Scientist: Which surface does the binder cover? The target is a nucleoside-binding protein from Oceanospirillales, possibly one domain of it.

Target: MAPRLSLTYVTNKQMSVGIIKDVLIASTWESGDGFNNYLYGLGVALAVPGFKYFNINLYQVDNDLWDDDEQVTLTWGLPFTVAGANFLFDGFLDYSTASDTNAREMNFTSQIKWDLGPLIGATAPFYVGMEYAYWNNKFGIDGVNERNPCLLVKWHF

Starting minibinder: QKLKFKIYIIPSASELQLKMQNIANSPDNLDEDEQKEVEEAVEIMKKRMEKKGKKVDDEEIEKMVQIIKRKIVRHQYRQLQIELEEYQ

The two are predicted to dock like this:
């Protein structure tokens, strides 16, 4: 195993400008045998009505081994109630730009789940629900697509 | 496409934070399923390059492996972030 060094610098400023709650700037440097990899990121946490959290992150990747690319990530958590039952719609969307060697990639993975915790007297969440994972050009490989529905049980301690 | 069942056993918030730190420090700690996924993806990429007449030596294979591992690690980290938010 070749040794790796990873240094990450993160700074944030809480803001009260419209729907913007927080801004993050991150920089990561990875170095190993014969390569350097730099990742630069800008993140924004938005106060979207009804959402527990809604974040947008933008990354640019520079490295010695591959063409540069950009990545955008969304994450969210939307609690809602139907007939007194507590539900959560959460997940993420990752989008990576194409390069000379990689196709444009997208991963949308989300869950809709019922929190049974209150019904069983638990203070931590206990979820039953569904997950859907959608991959377009998985791993940057053109034409490798996945559409993965599943049922889930998710137990928090 | 096949309908699956998943059972998630989510550790405590402090354990999730520790796992997130460990993933950043140890990208080679893939389980057997993840390592198989890397191997399958690399094989697809290798076959496509060979079909185009390009040479695929050990250096190029290692690049493919590291790229796929990085993507898997980023996905793991995101999943842990979401699980931490579920506690809050």

Colleague: It covers a sheet face around the target's Phe92, the final strand, and the loop bearing Phe139. The binder's first strand pairs with that final strand, its third helix crosses the face, and its second helix meets the loop. Every structure and outcome here comes from computational prediction, with nothing measured in a lab.

Scientist: The first step changes the binder's glutamate 62 to arginine and glutamate 85 to histidine. What happens?

Colleague: The pair is predicted to be tolerated. Neither residue at 62 touches the target steadily. His85 keeps the backbone hydrogen bond to the target's Lys52 and still rests against its Tyr53. The start remains the working design.

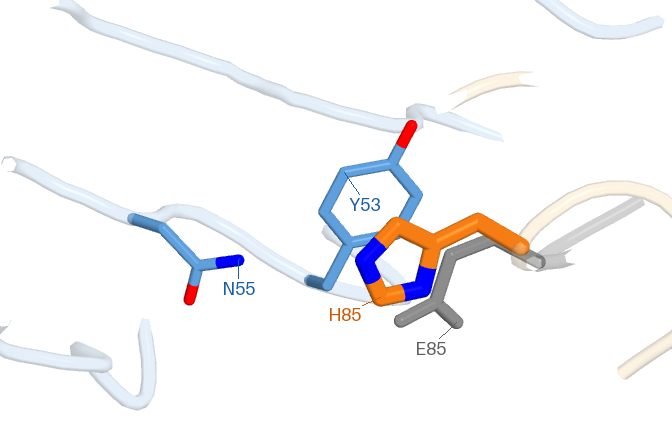
Glutamate 85 to histidine near target Tyr53 and Asn55, with the old side chain gray, the new orange and target residues blue. Throughout, dashed lines are the polar contacts of just the one model drawn; the text follows the consensus of the predictions, so the two can differ.

Scientist: What about isoleucine 10 to lysine with arginine 78 to asparagine?

Colleague: That comes out behind in the prediction and is dropped. Lys10 brings positive charge near the target's Lys154 and loses the backbone bond to its Phe157. Arg78 lay across the target's Thr73, Thr75 and Phe92 and formed a salt bridge with Asp94, which the shorter asparagine only grazes. Either repulsion or lost packing could be responsible.

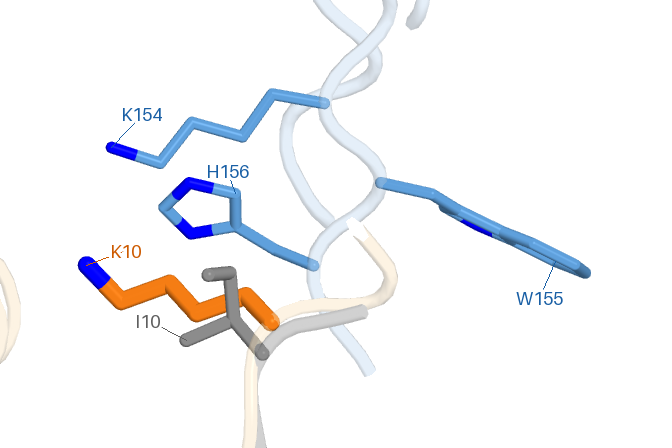
Isoleucine 10 to lysine beside target Lys154, Trp155 and His156.

Scientist: And glutamine 1 to leucine with phenylalanine 5 to valine?

Colleague: The prediction is essentially unchanged. The binder's tip lets go of the target's Pro149, while Val5 still meets its Leu151, suggesting that contact needs no ring.

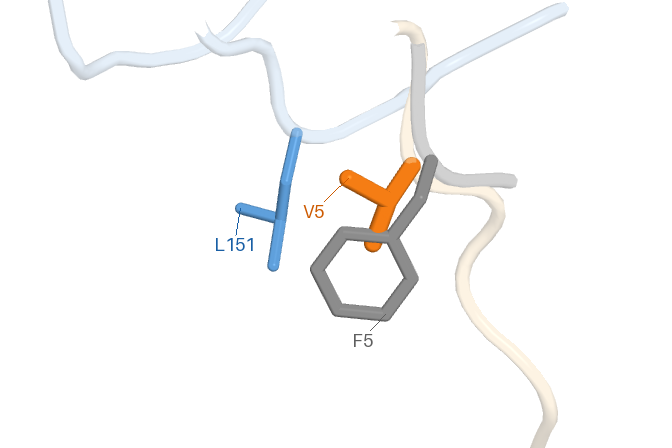
Phenylalanine 5 to valine beside target Leu151.

Scientist: Suppose we take isoleucine 9 to leucine and arginine 78 to methionine.

Colleague: They come out level in the prediction. Leu9 retains the target's Trp155 and Phe157. Met78 gives up the salt bridge but still covers the target's Thr73, Phe92 and Asp94, so reach may matter more than charge here.

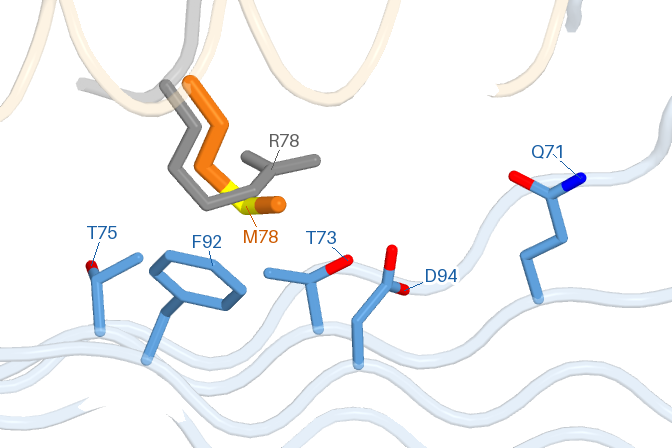
Arginine 78 to methionine among target Gln71, Thr73, Thr75, Phe92 and Asp94.

Scientist: How does isoleucine 67 to arginine fare alongside glutamate 85 to histidine?

Colleague: There is no clear predicted change. Position 67, on the third helix, trades greasy contact with the target's Trp66 for hydrogen bonds to its Asn102 and Phe139 backbone, perhaps an even exchange. His85 behaves as before.

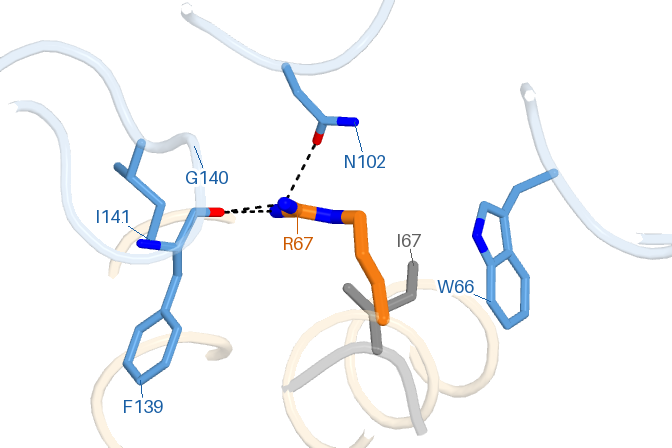
Isoleucine 67 to arginine near target Trp66, Asn102, Phe139, Gly140 and Ile141.

Scientist: And isoleucine 67 to arginine with lysine 4 to alanine?

Colleague: It is predicted to bind about as well. Arg67 again reaches the target's Asn102 and Phe139. Ala4 keeps the backbone bond to the target's Leu151 and adds another to Pro149, and neither requires a long side chain.

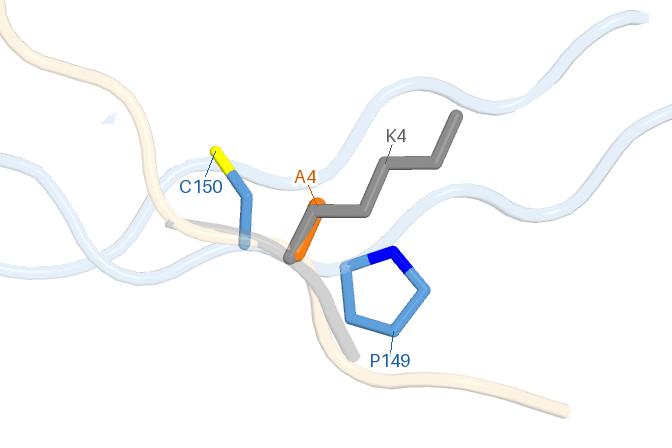
Lysine 4 to alanine near target Pro149 and Cys150.

Scientist: Next comes phenylalanine 5 to threonine with isoleucine 68 to tryptophan.

Colleague: Together they are predicted to be neutral. Thr5 still touches the target's Leu151. Trp68 adds the target's Ile141 and a hydrogen bond to the Phe139 backbone, but the binder's Lys71 loses contact with Phe139, possibly offsetting that.

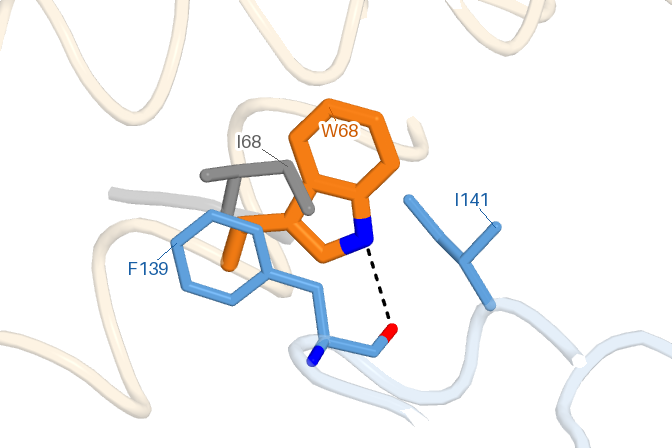
Isoleucine 68 to tryptophan beside target Phe139 and Ile141.

Scientist: What do isoleucine 7 to leucine and glutamine 88 to arginine do?

Colleague: The prediction hardly moves. Leu7 sits more fully against the target's Val153, while the binder's last residue loses its backbone bond to the target's Lys52.

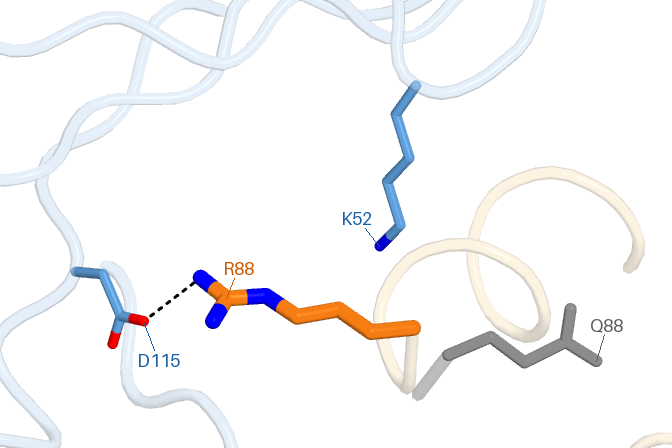
Glutamine 88 to arginine near target Lys52 and Asp115.

Scientist: How about leucine 3 to valine with lysine 4 to arginine?

Colleague: These swaps are predicted to be tolerated. The smaller Val3 holds the target's Pro149 and Cys150 but misses Leu151. The binder's Arg4 pairs through its backbone, just as alanine does.

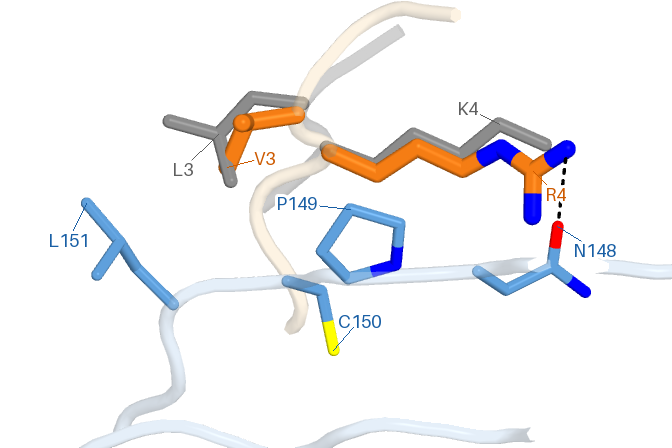
Leucine 3 to valine and lysine 4 to arginine along target Asn148, Pro149, Cys150 and Leu151.

Scientist: Then lysine 71 to arginine with isoleucine 82 to alanine?

Colleague: Neither a gain nor a loss is predicted. Arg71 keeps the salt bridge to the target's Glu105 and adds its Asp69, while little Ala82 withdraws from the target's Gly91 and Phe92. The effects may cancel. The working design is still the start.

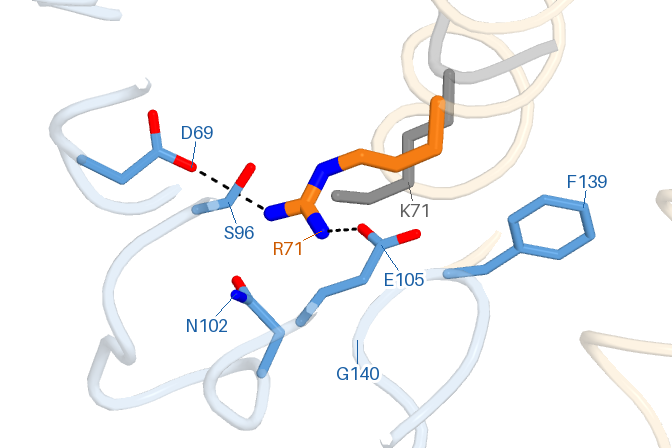
Lysine 71 to arginine among target Asp69, Ser96, Asn102, Glu105, Phe139 and Gly140.

Scientist: What follows from isoleucine 10 to valine with isoleucine 82 to methionine?

Colleague: That pair is predicted to bind better and becomes the working design. Val10 stays against the target's Lys154, Trp155 and His156, though the backbone bond to Phe157 goes. The longer, flexible Met82 keeps the target's Phe92 and reaches Asp90 and Gln111, and the binder's Gln79 now meets Phe92 too. Fuller coverage of the sheet may explain it, but neither swap is tested alone.

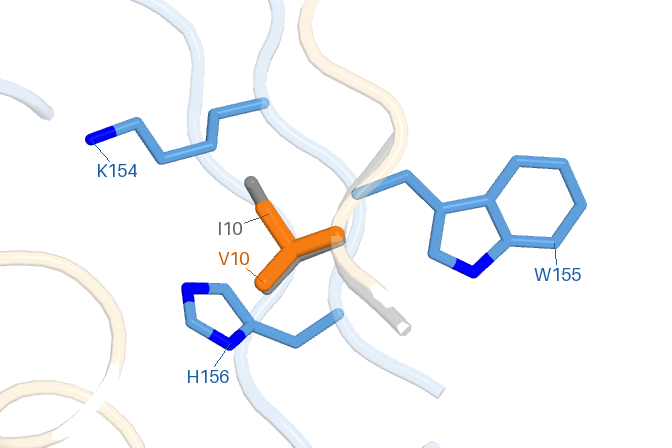
Isoleucine 10 to valine beside target Lys154, Trp155 and His156.

Scientist: On that design, what about lysine 4 to leucine and arginine 78 to histidine?

Colleague: They tie with it in the prediction. Leu4 preserves the strand pairing. His78 still covers the target's Thr73 and Phe92, and hydrogen-bonds to its Asp94, whose salt bridge passes to the binder's Arg74.

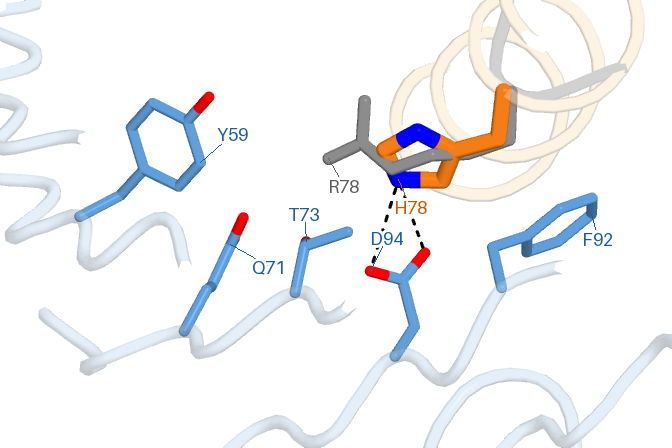
Arginine 78 to histidine among target Tyr59, Gln71, Thr73, Phe92 and Asp94.

Scientist: And arginine 78 to histidine with glutamate 85 to histidine?

Colleague: Again the predicted effect is neutral. His78 makes the same contacts, and His85 retains the target's Lys52 and Tyr53. Like methionine, histidine at 78 preserves packing that asparagine loses.

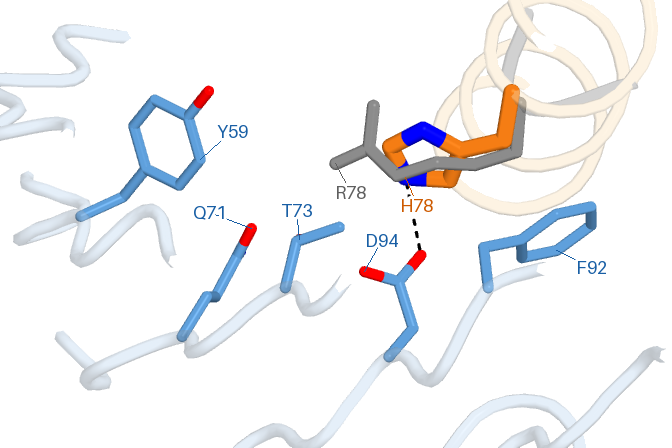
Arginine 78 to histidine, with target Tyr59, Gln71, Thr73, Phe92 and Asp94.

Scientist: Where do tyrosine 8 to glutamate and methionine 45 to histidine land?

Colleague: About even, in the prediction. Glu8 loses the hydrogen bond to the target's Glu131 and contact with Leu152, but its backbone still pairs with Val153 and Trp155, which may suffice. His45 touches the target's Ile141, as methionine did.

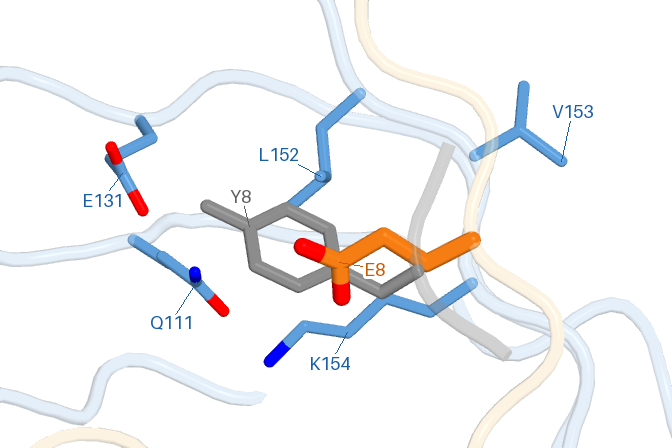
Tyrosine 8 to glutamate near target Gln111, Glu131, Leu152, Val153 and Lys154.

Scientist: What of lysine 6 to tyrosine with alanine 41 to tryptophan?

Colleague: This is a predicted gain, and both swaps join the working design. Tyr6 gives up a salt bridge to the target's Glu131 but keeps the strand pairing. On the second helix, Ala41 touched only the target's Phe139, whereas tryptophan also spans Lys138, Ile141 and Val144. Burying that largely greasy loop plausibly outweighs the lost salt bridges, including the binder's Glu37 with the target's Lys138, though the credit belongs to the pair.

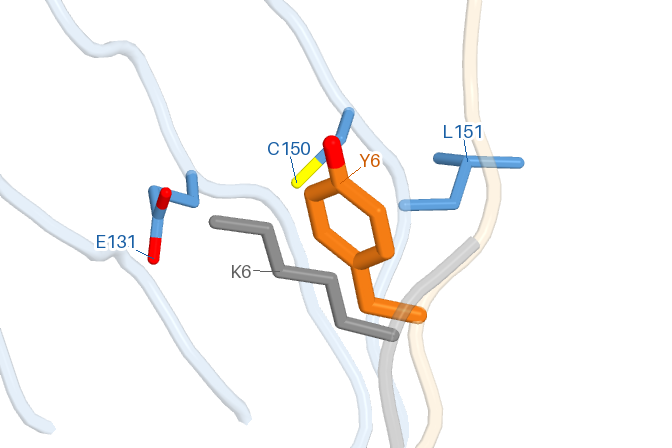
Lysine 6 to tyrosine near target Glu131, Cys150 and Leu151.

Scientist: And arginine 70 to phenylalanine with glutamate 86 to lysine?

Colleague: That is predicted to be severely damaging, so it is discarded. Phe70 removes a like-charge approach to the target's Arg4 but only brushes its Gln71. Glu86 formed salt bridges with the target's Lys113 and Lys154 and hydrogen-bonded to its His156. Lys86 instead faces those lysines with the same charge, despite gaining a bridge to the target's Asp90. The charge reversal is the likelier cause, though it is not isolated.

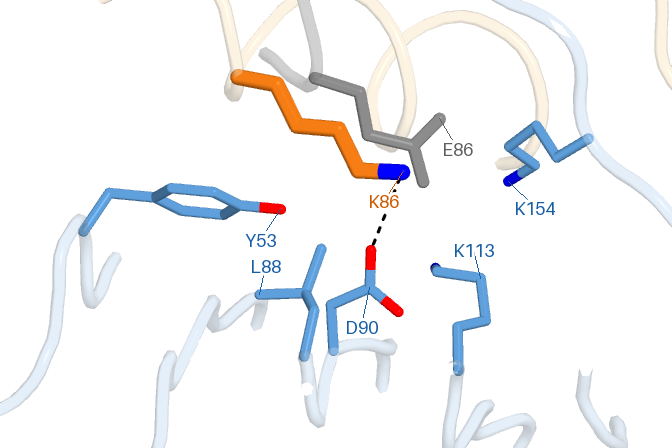
Glutamate 86 to lysine near target Tyr53, Leu88, Asp90, Lys113 and Lys154, with the old binder laid onto the new pose.

Scientist: What about lysine 2 to histidine with tyrosine 87 to lysine?

Colleague: Predicted binding stays much the same. Position 2 has no steady target contact either way. Lys87 keeps tyrosine's contacts with the target's His156 and Phe157 backbone, adding a hydrogen bond to His156.

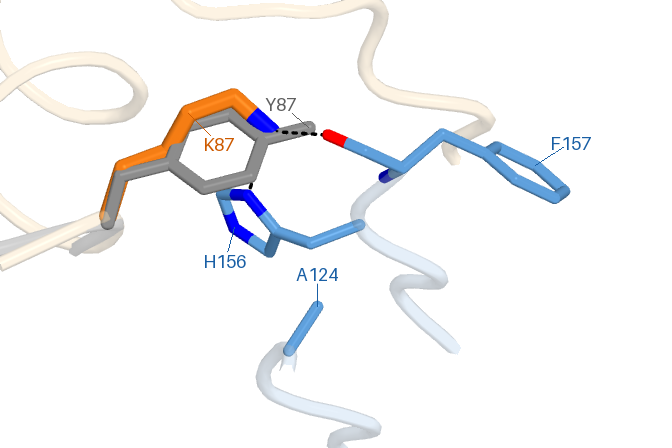
Tyrosine 87 to lysine near target Ala124, His156 and Phe157.

Scientist: So which design is best overall?

Colleague: The one carrying lysine 6 to tyrosine, isoleucine 10 to valine, alanine 41 to tryptophan and isoleucine 82 to methionine. It is predicted to bind better than the start, with a confidently modelled interface.

Final design: QKLKFYIYIVPSASELQLKMQNIANSPDNLDEDEQKEVEEWVEIMKKRMEKKGKKVDDEEIEKMVQIIKRKIVRHQYRQLQMELEEYQ

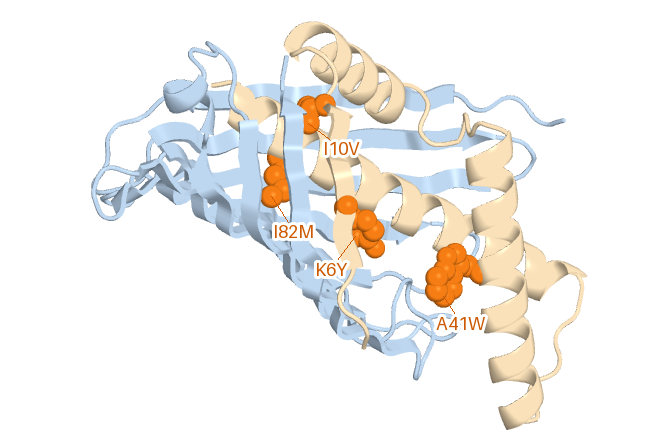
The final complex, target pale blue and binder pale orange, with side chains that differ from the start as orange spheres.

Scientist: What does this target want from a binder?

Colleague: The predictions favor backbone pairing from binder positions 4, 6, 8 and 10 along the target's final strand, with varied side chains accepted but a compact hydrophobic one at 10. They favor a large aromatic at 41 against the target's Phe139 loop, together with tyrosine at 6. Over the target's Phe92, they favor methionine at 82 and a side chain that reaches the sheet at 78, whether arginine, methionine or histidine. Binder position 71 stays positive beside the target's Glu105, and 86 acidic beside its Lys113 and Lys154. With the caution that all swaps come in pairs, the predictions argue against asparagine at 78 and against lysine at 10 or 86, where it faces the target's own lysines.